# Nanobody mutants against a Vibrio ANR family regulator

The target is an ANR family transcriptional regulator from Vibrio.

Target sequence: MARKYSAYQKYIELAEQAALLERLNEYSEASIYWAEAVVCLLDTRSANLDWAVCRAEFCQHWATRLNVKKEQTHGA

Starting nanobody: QWQLVESGGGLVQAGGSLRLSCTASGFTIPPYIMGWYRQTAGNEREWVALIFKLGLAKYADSVKGRFTISRDNAKNTVYLQMNSLKPEDTAVYYCTAIAPDSTGGAELYWGQGTPVTVSS

The two are predicted to dock like this:
């Protein structure tokens, strides 16, 4: 019981931080927090695992696109 | 039907290296995440590493700096390069994948395991 509640509380904290970073368009940092959330849930068979995986991939995708845009504008 | 096929395990002396590989097949789409767990005798299985399709990798603290996970998406294959091996790395190593189950939700899938023994 205590271990399950501790893992869930850690997930909530990580997910809240990741979501805040997404709203700030800090996708590279957000993806790191979502990836930590995935690690937190690996053994719990939680419905939140599906969400965290999807958000981590989403943030990784956007982080990559923003880096390409920055490089192109700097080279212009 | 899905499969996770591991290879590369064996016996090695402390300080040595091994490279594990695992190929996923039969999944409806390529797994979102591939990775590795390990289990020592008498203990719960322990997460080692994972890697997303786009290359973000995460490691357990006990293996950081020594192990490297990589992924070839075209082959649905994940690799674990294990360097500077220690006797405490002795375990059965399981390939894992996170992929959709029959309901469309993410599920963790397991290979058969490949034994690794690191002798002093």
């Amino acid at each position: 019981m205590a271990r399950k509640y501790s893992a869930y509380q850690k997930y909530i904290e990580l997910a809240e931080q990741a979501a805040l970073l997404e709203r700030l368009n800090e996708y590279s940092e957000a993806s790191i927090y979502w990836a930590e959330a995935v690690v937190c849930l690996l053994d719990t068979r939680s419905a939140n695992l599906d969400w965290a995986v999807c958000r981590a991939e989403f943030c990784q995708h956007w982080a990559t696109r923003l880096n390409v845009k920055k490089e192109q504008t700097h080279g212009a | 039907q899905w499969q996770l096929v591991e290879s590369g395990g064996g016996l090695v002396q402390a300080g040595g290296s091994l490279r594990l590989s695992c190929t996923a097949s039969g999944f409806t789409i390529p797994p979102y995440i591939m990775g590795w767990y390990r289990q020592t005798a008498g203990n719960e299985r322990e997460w080692v590493a994972l890697i997303f399709k786009l290359g973000l990798a995460k490691y357990a603290d006990s293996v950081k700096g020594r192990f490297t996970i990589s992924r070839d998406n075209a082959k649905n294959t994940v690799y674990l390069q294990m360097n500077s091996l220690k006797p405490e790395d002795t375990a059965v190593y399981y390939c894992t994948a996170i992929a959709p189950d029959s309901t469309g939700g993410a599920e963790l899938y397991w290979g058969q395991g490949t034994p690794v023994t690191v002798s002093s």

Every structure and every shift in binding described here comes from computation, not experiment.

## 1. G105->R + E107->R

Problem: How does G105->R + E107->R, in the binder's CDR3, stack up against its parent, the starting nanobody?

Solution: It is predicted to come out ahead, and becomes the parent. G105 only grazes target D50, whereas R105 rests against target A47. R107 gives up the salt bridge to target R45 and finds no lasting partner. The new packing may outweigh that loss, but the swaps are not tested separately.

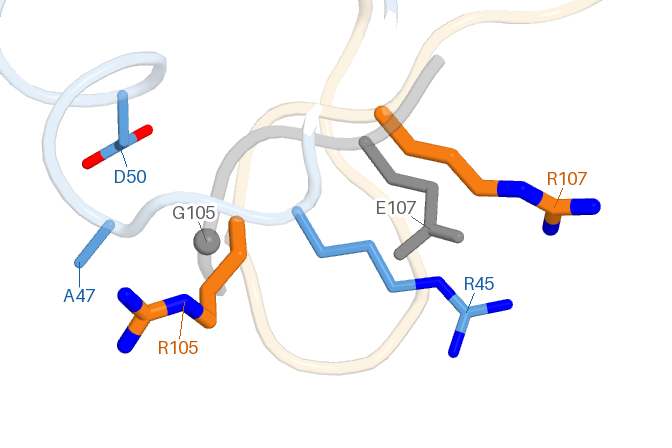
G105->R + E107->R, with old side chains gray, new ones orange, and target R45, A47 and D50 blue. In every panel, a dashed line is a polar contact in that particular model; only those that persist from model to model count as bonds in the text.

## 2. Y32->H + R105->Y

Problem: Suppose we are thinking of ordering Y32->H + R105->Y. Should we expect better or worse binding?

Solution: Far better, by prediction, and both swaps carry forward. In CDR1, H32 keeps tyrosine's packing against target V53 and E57 and adds a hydrogen bond to E57. Y105, like arginine, lies against target A47. Binder L108 now meets target D43, while binder R107 nears the similarly charged target R45. The hydrogen bond plausibly helps, though either swap could contribute.

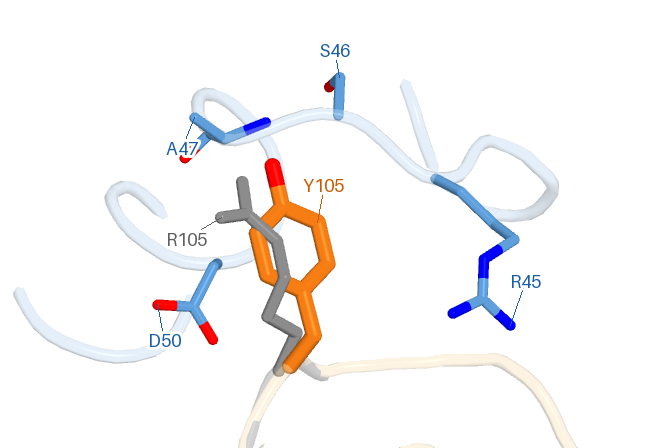
R105->Y beside target R45, S46, A47 and D50.

## 3. L50->W + L108->M

Problem: Does L50->W + L108->M favour binding or disfavour it?

Solution: The prediction strongly disfavours it. In the parent, L50 of CDR2 touches target L42, and L108 touches target D43. The mutant cannot be placed reliably, so its contacts are unknown. Tryptophan may be too bulky, but methionine could share the blame.

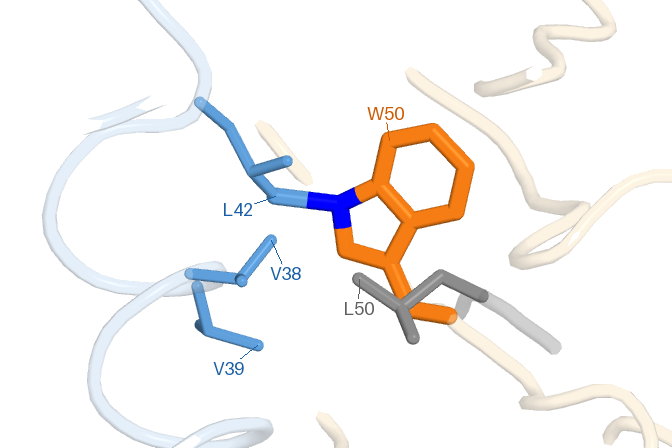
L50->W near target V38, V39 and L42.

## 4. F52->L

Problem: Would F52->L, in CDR2, bind better or worse than the parent?

Solution: Much worse, as modelled. F52 spans target A35, A56 and Q60, all in helices; leucine no longer reaches A35. New contacts from binder I33, L50 and L56 do not compensate, suggesting that this surface needs the broad aromatic ring.

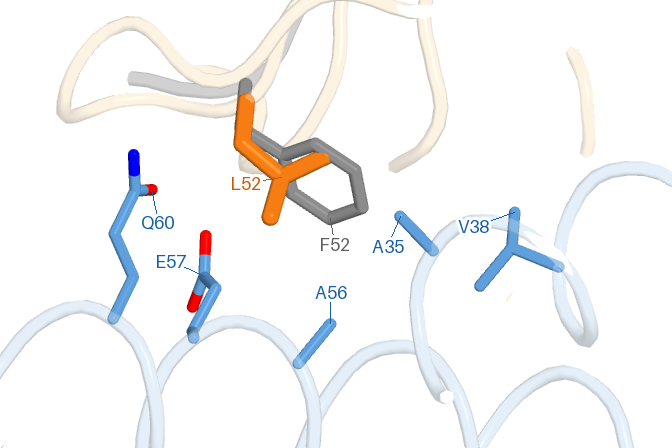
F52->L among target A35, V38, A56, E57 and Q60.

## 5. H32->L + R107->E

Problem: If we drop H32->L + R107->E from the panel, do we miss a better binder?

Solution: No; predicted binding falls sharply. L32 still touches target V53 and E57, but its side chain cannot hydrogen-bond. E107 replaces the like-charge encounter with target R45 by a salt bridge, while binder L108 leaves target D43. The losses apparently outweigh the attractive charge pair.

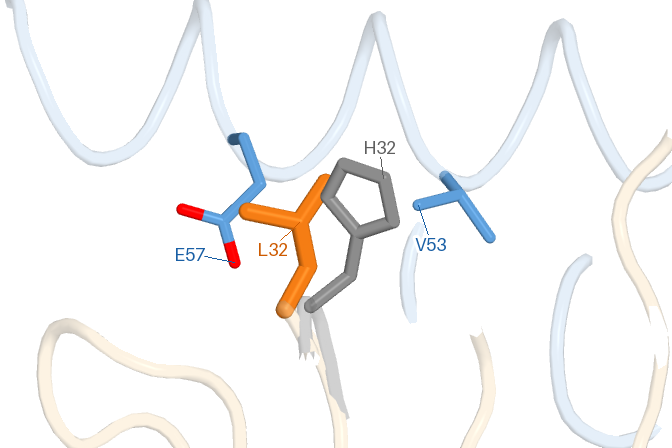
H32->L beside target V53 and E57.

## 6. H32->K

Problem: Is H32->K a stronger or a weaker candidate?

Solution: Weaker, the computation suggests. Lysine keeps the packing against target V53 and E57 and turns the hydrogen bond with E57 into a salt bridge. Despite added packing elsewhere, the backbone of binder A106 loses its hydrogen bond to target D50. Histidine's compact ring may position the binder better than a long, flexible chain does.

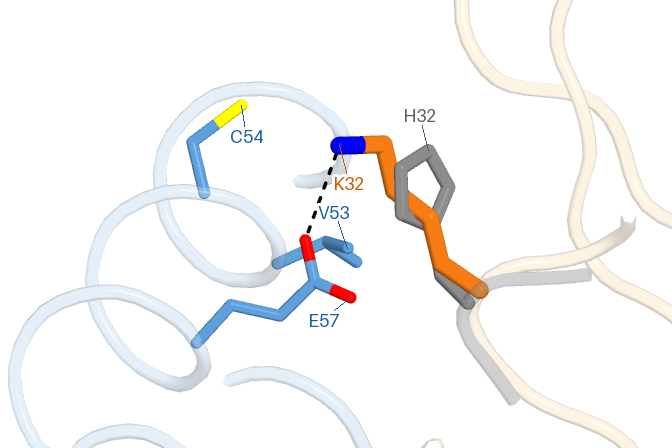
H32->K with target V53, C54 and E57.

## 7. L56->T + L108->H

Problem: Where does L56->T + L108->H stand relative to the parent?

Solution: Far behind in predicted binding. L56 in CDR2 covers target S31, A35 and Q60; threonine offers just a hydrogen bond to Q60. H108 exchanges packing against target D43 for a hydrogen bond to the backbone of target L42. Polar groups must shed water to form such bonds, which may make them poor replacements for leucine packing.

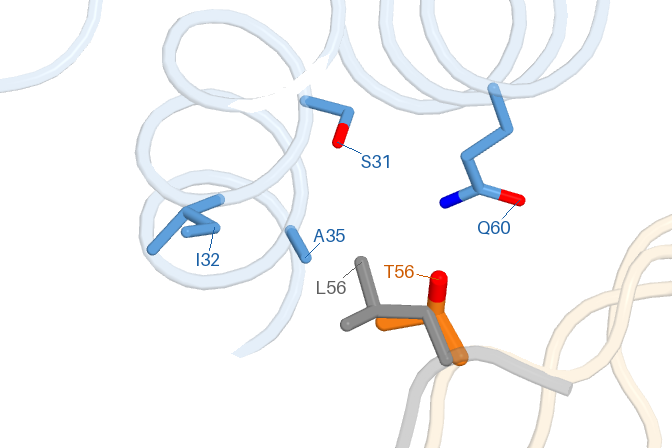
L56->T near target S31, I32, A35 and Q60.

## 8. R107->T

Problem: Before we order R107->T, do we expect binding to improve or drop?

Solution: Neither; it is predicted to be about the same, so the parent stays. R107 lies against target R45 despite their shared charge, while threonine hardly reaches it. Lost packing and relieved repulsion may cancel, or both may matter little.

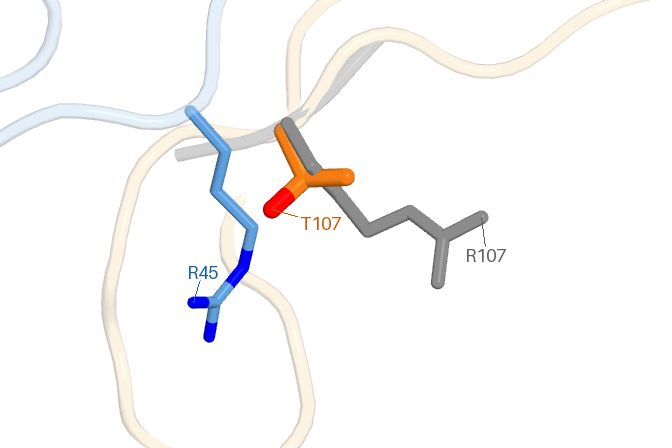
R107->T beside target R45.

## 9. H32->L + K53->L

Problem: Does H32->L + K53->L help binding or hinder it?

Solution: It hinders computed binding greatly. L32 touches target E57 without the hydrogen bond and loses target V53. K53 in CDR2 only brushes target E57, and L53 has no persistent contact. Binder L108 again leaves target D43. The resemblance to mutant 5 points toward losing histidine as a cause, without isolating it.

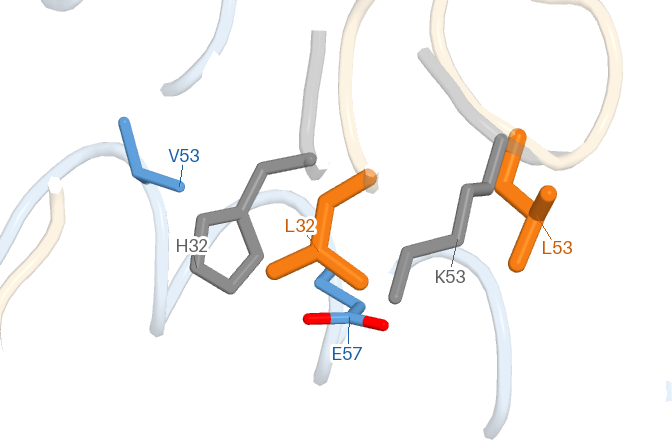
H32->L + K53->L near target V53 and E57.

## 10. L108->F

Problem: Would L108->F hold the target better or worse than the parent does?

Solution: Worse, according to the prediction. Leucine sits against target D43; phenylalanine instead meets target L42 and L49. Those hydrophobic partners look suitable, and binder Y37 gains a hydrogen bond to target D43, so the contacts do not explain the decline.

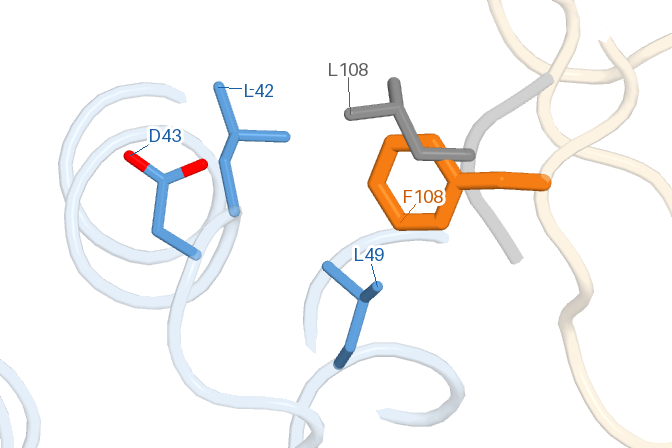
L108->F with target L42, D43 and L49.

## 11. D101->F + G104->S

Problem: Would skipping the CDR3 mutant D101->F + G104->S cost us a better binder?

Solution: No; expected binding declines. D101 forms a salt bridge with target R45, whereas phenylalanine finds no stable partner. Binder position 104 merely skims target D50 either way, making the lost charge pair the likelier cause.

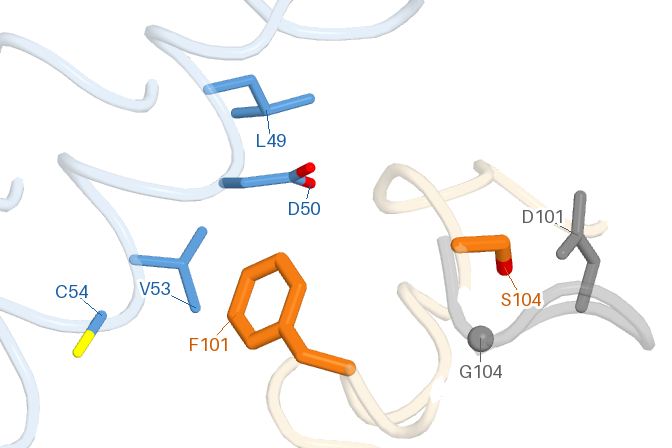
D101->F + G104->S near target L49, D50, V53 and C54, with the old binder overlaid on the new pose.

## 12. L50->R + L56->P

Problem: Does L50->R + L56->P make a stronger or a weaker candidate?

Solution: A far weaker one, by prediction, with no trustworthy bound arrangement. The parent's leucines contact target L42 and the target patch of S31, A35 and Q60. Arginine would put charge beside a hydrophobic residue, and proline might distort CDR2; either could be responsible.

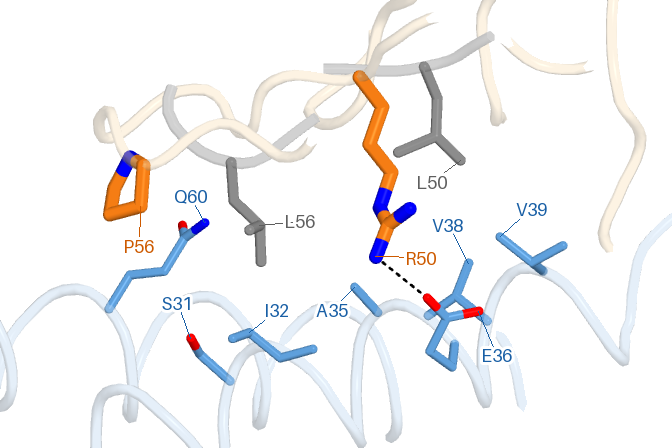
L50->R + L56->P near target S31, A35, V39 and Q60.

## 13. L50->F + F52->L

Problem: How does L50->F + F52->L compare with the parent?

Solution: It trails by a wide predicted margin. F50 contacts target A35 and V39 instead of L42, while L52 keeps target A56 and Q60 but loses A35. F52->L is already very costly alone, and supplying a ring from another position apparently cannot rescue it.

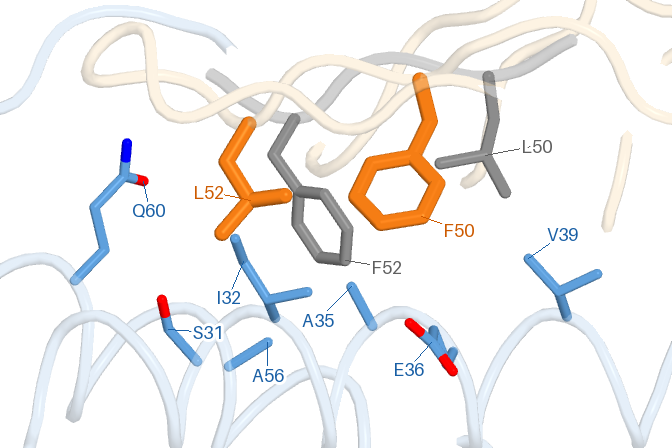
L50->F + F52->L among target A35, V39, A56 and Q60.

## 14. D101->L + Y105->F

Problem: If we order D101->L + Y105->F, should it bind better or worse?

Solution: Worse; modelled binding drops. L101 loses the salt bridge to target R45 with nothing steady in its place. Without tyrosine's hydroxyl, F105 leaves target A47 and only grazes D50. The result echoes mutant 11, though both swaps may contribute.

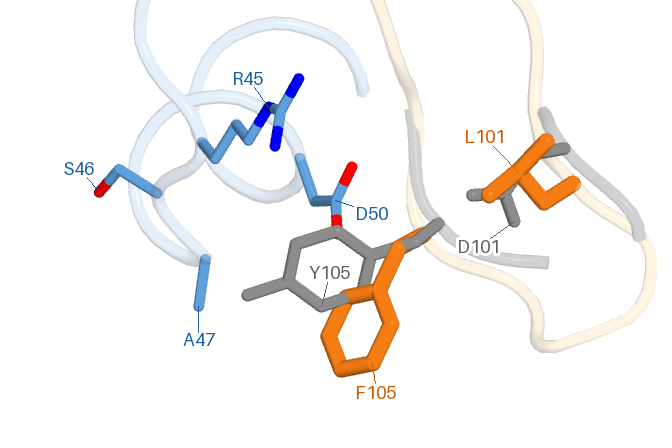
D101->L + Y105->F beside target R45, S46, A47 and D50.

## 15. F52->G

Problem: Is F52->G favourable or unfavourable for binding?

Solution: Highly unfavourable in the prediction, and no dependable pose emerges. Glycine removes the whole side chain that rests on target A35, A56 and Q60. Together with mutant 4, this suggests that the ring anchors the interface.

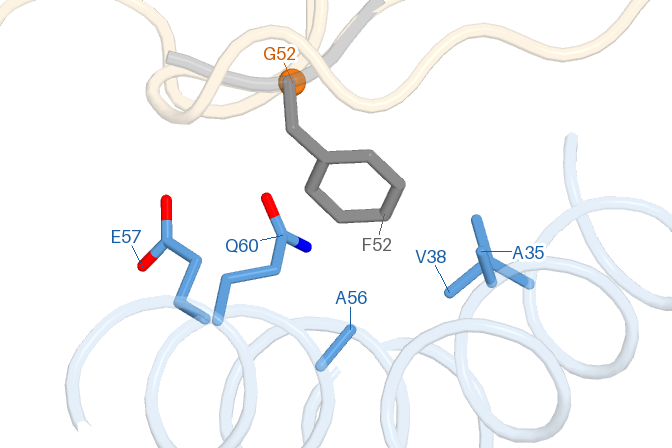
F52->G overlaid on the earlier design's pose, with target A35, V38, A56, E57 and Q60.

## 16. A106->L

Problem: Would A106->L, in CDR3, bind better or worse than the parent?

Solution: Better, as computed, and it becomes the parent. Leucine preserves alanine's packing and backbone hydrogen bond with target D50, and also reaches target V53. The gain probably comes from covering more hydrophobic helix surface while keeping the existing bond.

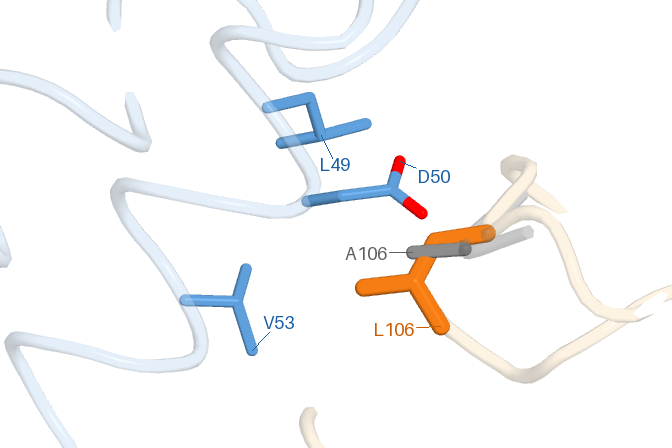
A106->L with target L49, D50 and V53.

## 17. L56->S + I98->Y

Problem: Say we leave L56->S + I98->Y off the panel. Are we passing over a better binder?

Solution: No; predicted binding drops steeply. Serine gives up leucine's hold on target S31 and A35 and scarcely reaches Q60. In CDR3, Y98 trades target L42 for L49 and V53 and hydrogen-bonds to target D50, while binder L108 loses target D43. The new contacts seem not to repay the lost packing.

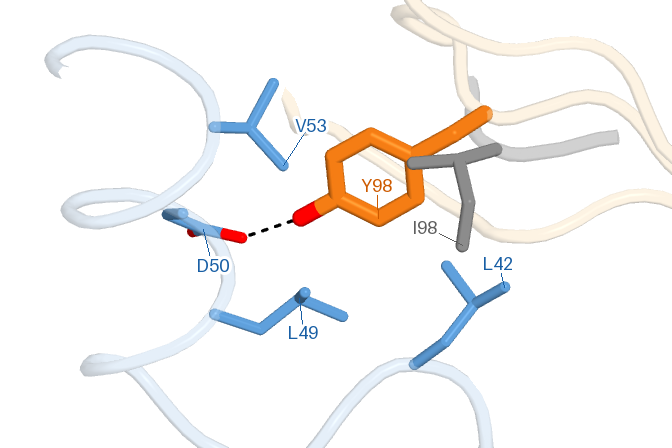
I98->Y among target L42, L49, D50 and V53.

## 18. H32->L + L108->A

Problem: Would H32->L + L108->A be a stronger or a weaker candidate?

Solution: Much weaker, the prediction says, and its placement is uncertain. Leucine cannot reproduce histidine's hydrogen bond to target E57, and alanine may be too short to reach target D43 as L108 does. Without a reliable structure, both explanations remain inferences.

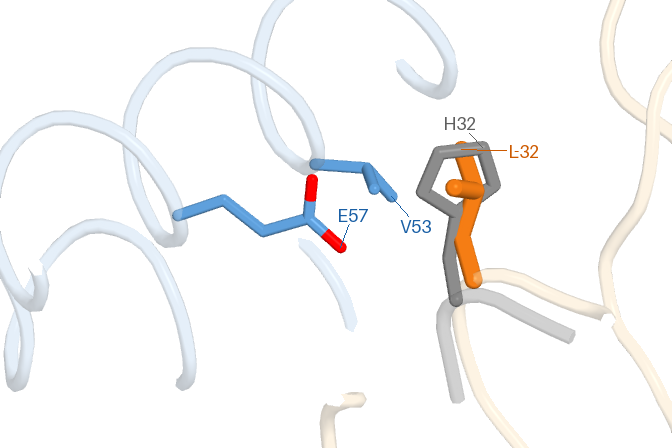
H32->L near target V53 and E57.

## What this target wants from a binder

The best design is mutant 16, which carries Y32->H + G105->Y + A106->L + E107->R relative to the start and is predicted to bind far better.

Final sequence: QWQLVESGGGLVQAGGSLRLSCTASGFTIPPHIMGWYRQTAGNEREWVALIFKLGLAKYADSVKGRFTISRDNAKNTVYLQMNSLKPEDTAVYYCTAIAPDSTGYLRLYWGQGTPVTVSS

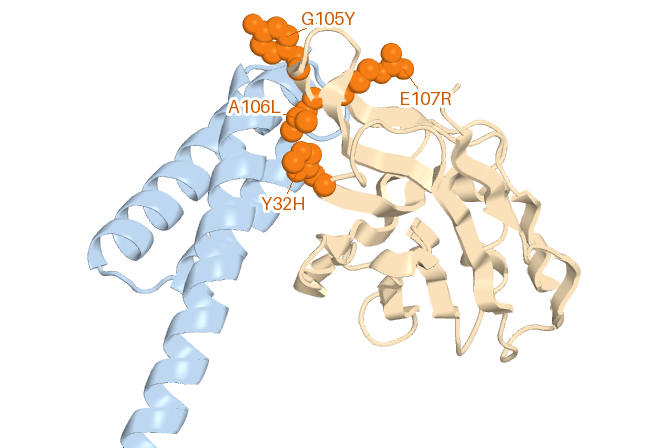
The final complex, with the target pale blue, the binder pale orange, and side chains that differ from the start as orange spheres.

Along the target's helices, single swaps give the clearest guidance. The predictions favour aromatic F52 against target A35 and A56, compact H32 hydrogen-bonding to target E57, and hydrophobic L106 reaching target V53 while its backbone bonds to target D50. At the target's loop, they prefer leucine to phenylalanine at binder position 108.

Paired swaps suggest, less firmly, keeping aliphatic L50 and I98 against target L42, L56 across target S31, A35 and Q60, and acidic D101 opposite target R45. Binder position 107 accepts arginine or threonine about equally. The modelled interface also includes untested binder residues: Y37, W47 and L54 provide packing, while E44 and K58 form salt bridges with target R3 and E36, respectively.

The predictions argue against shrinking binder F52, replacing binder H32 with lysine or leucine, and exchanging the binder's leucines at 50, 56 and 108 for polar or bulkier residues. They favour extending a contact while preserving its neighbours, since a new salt bridge or hydrogen bond repeatedly fails to make up for what is lost around it.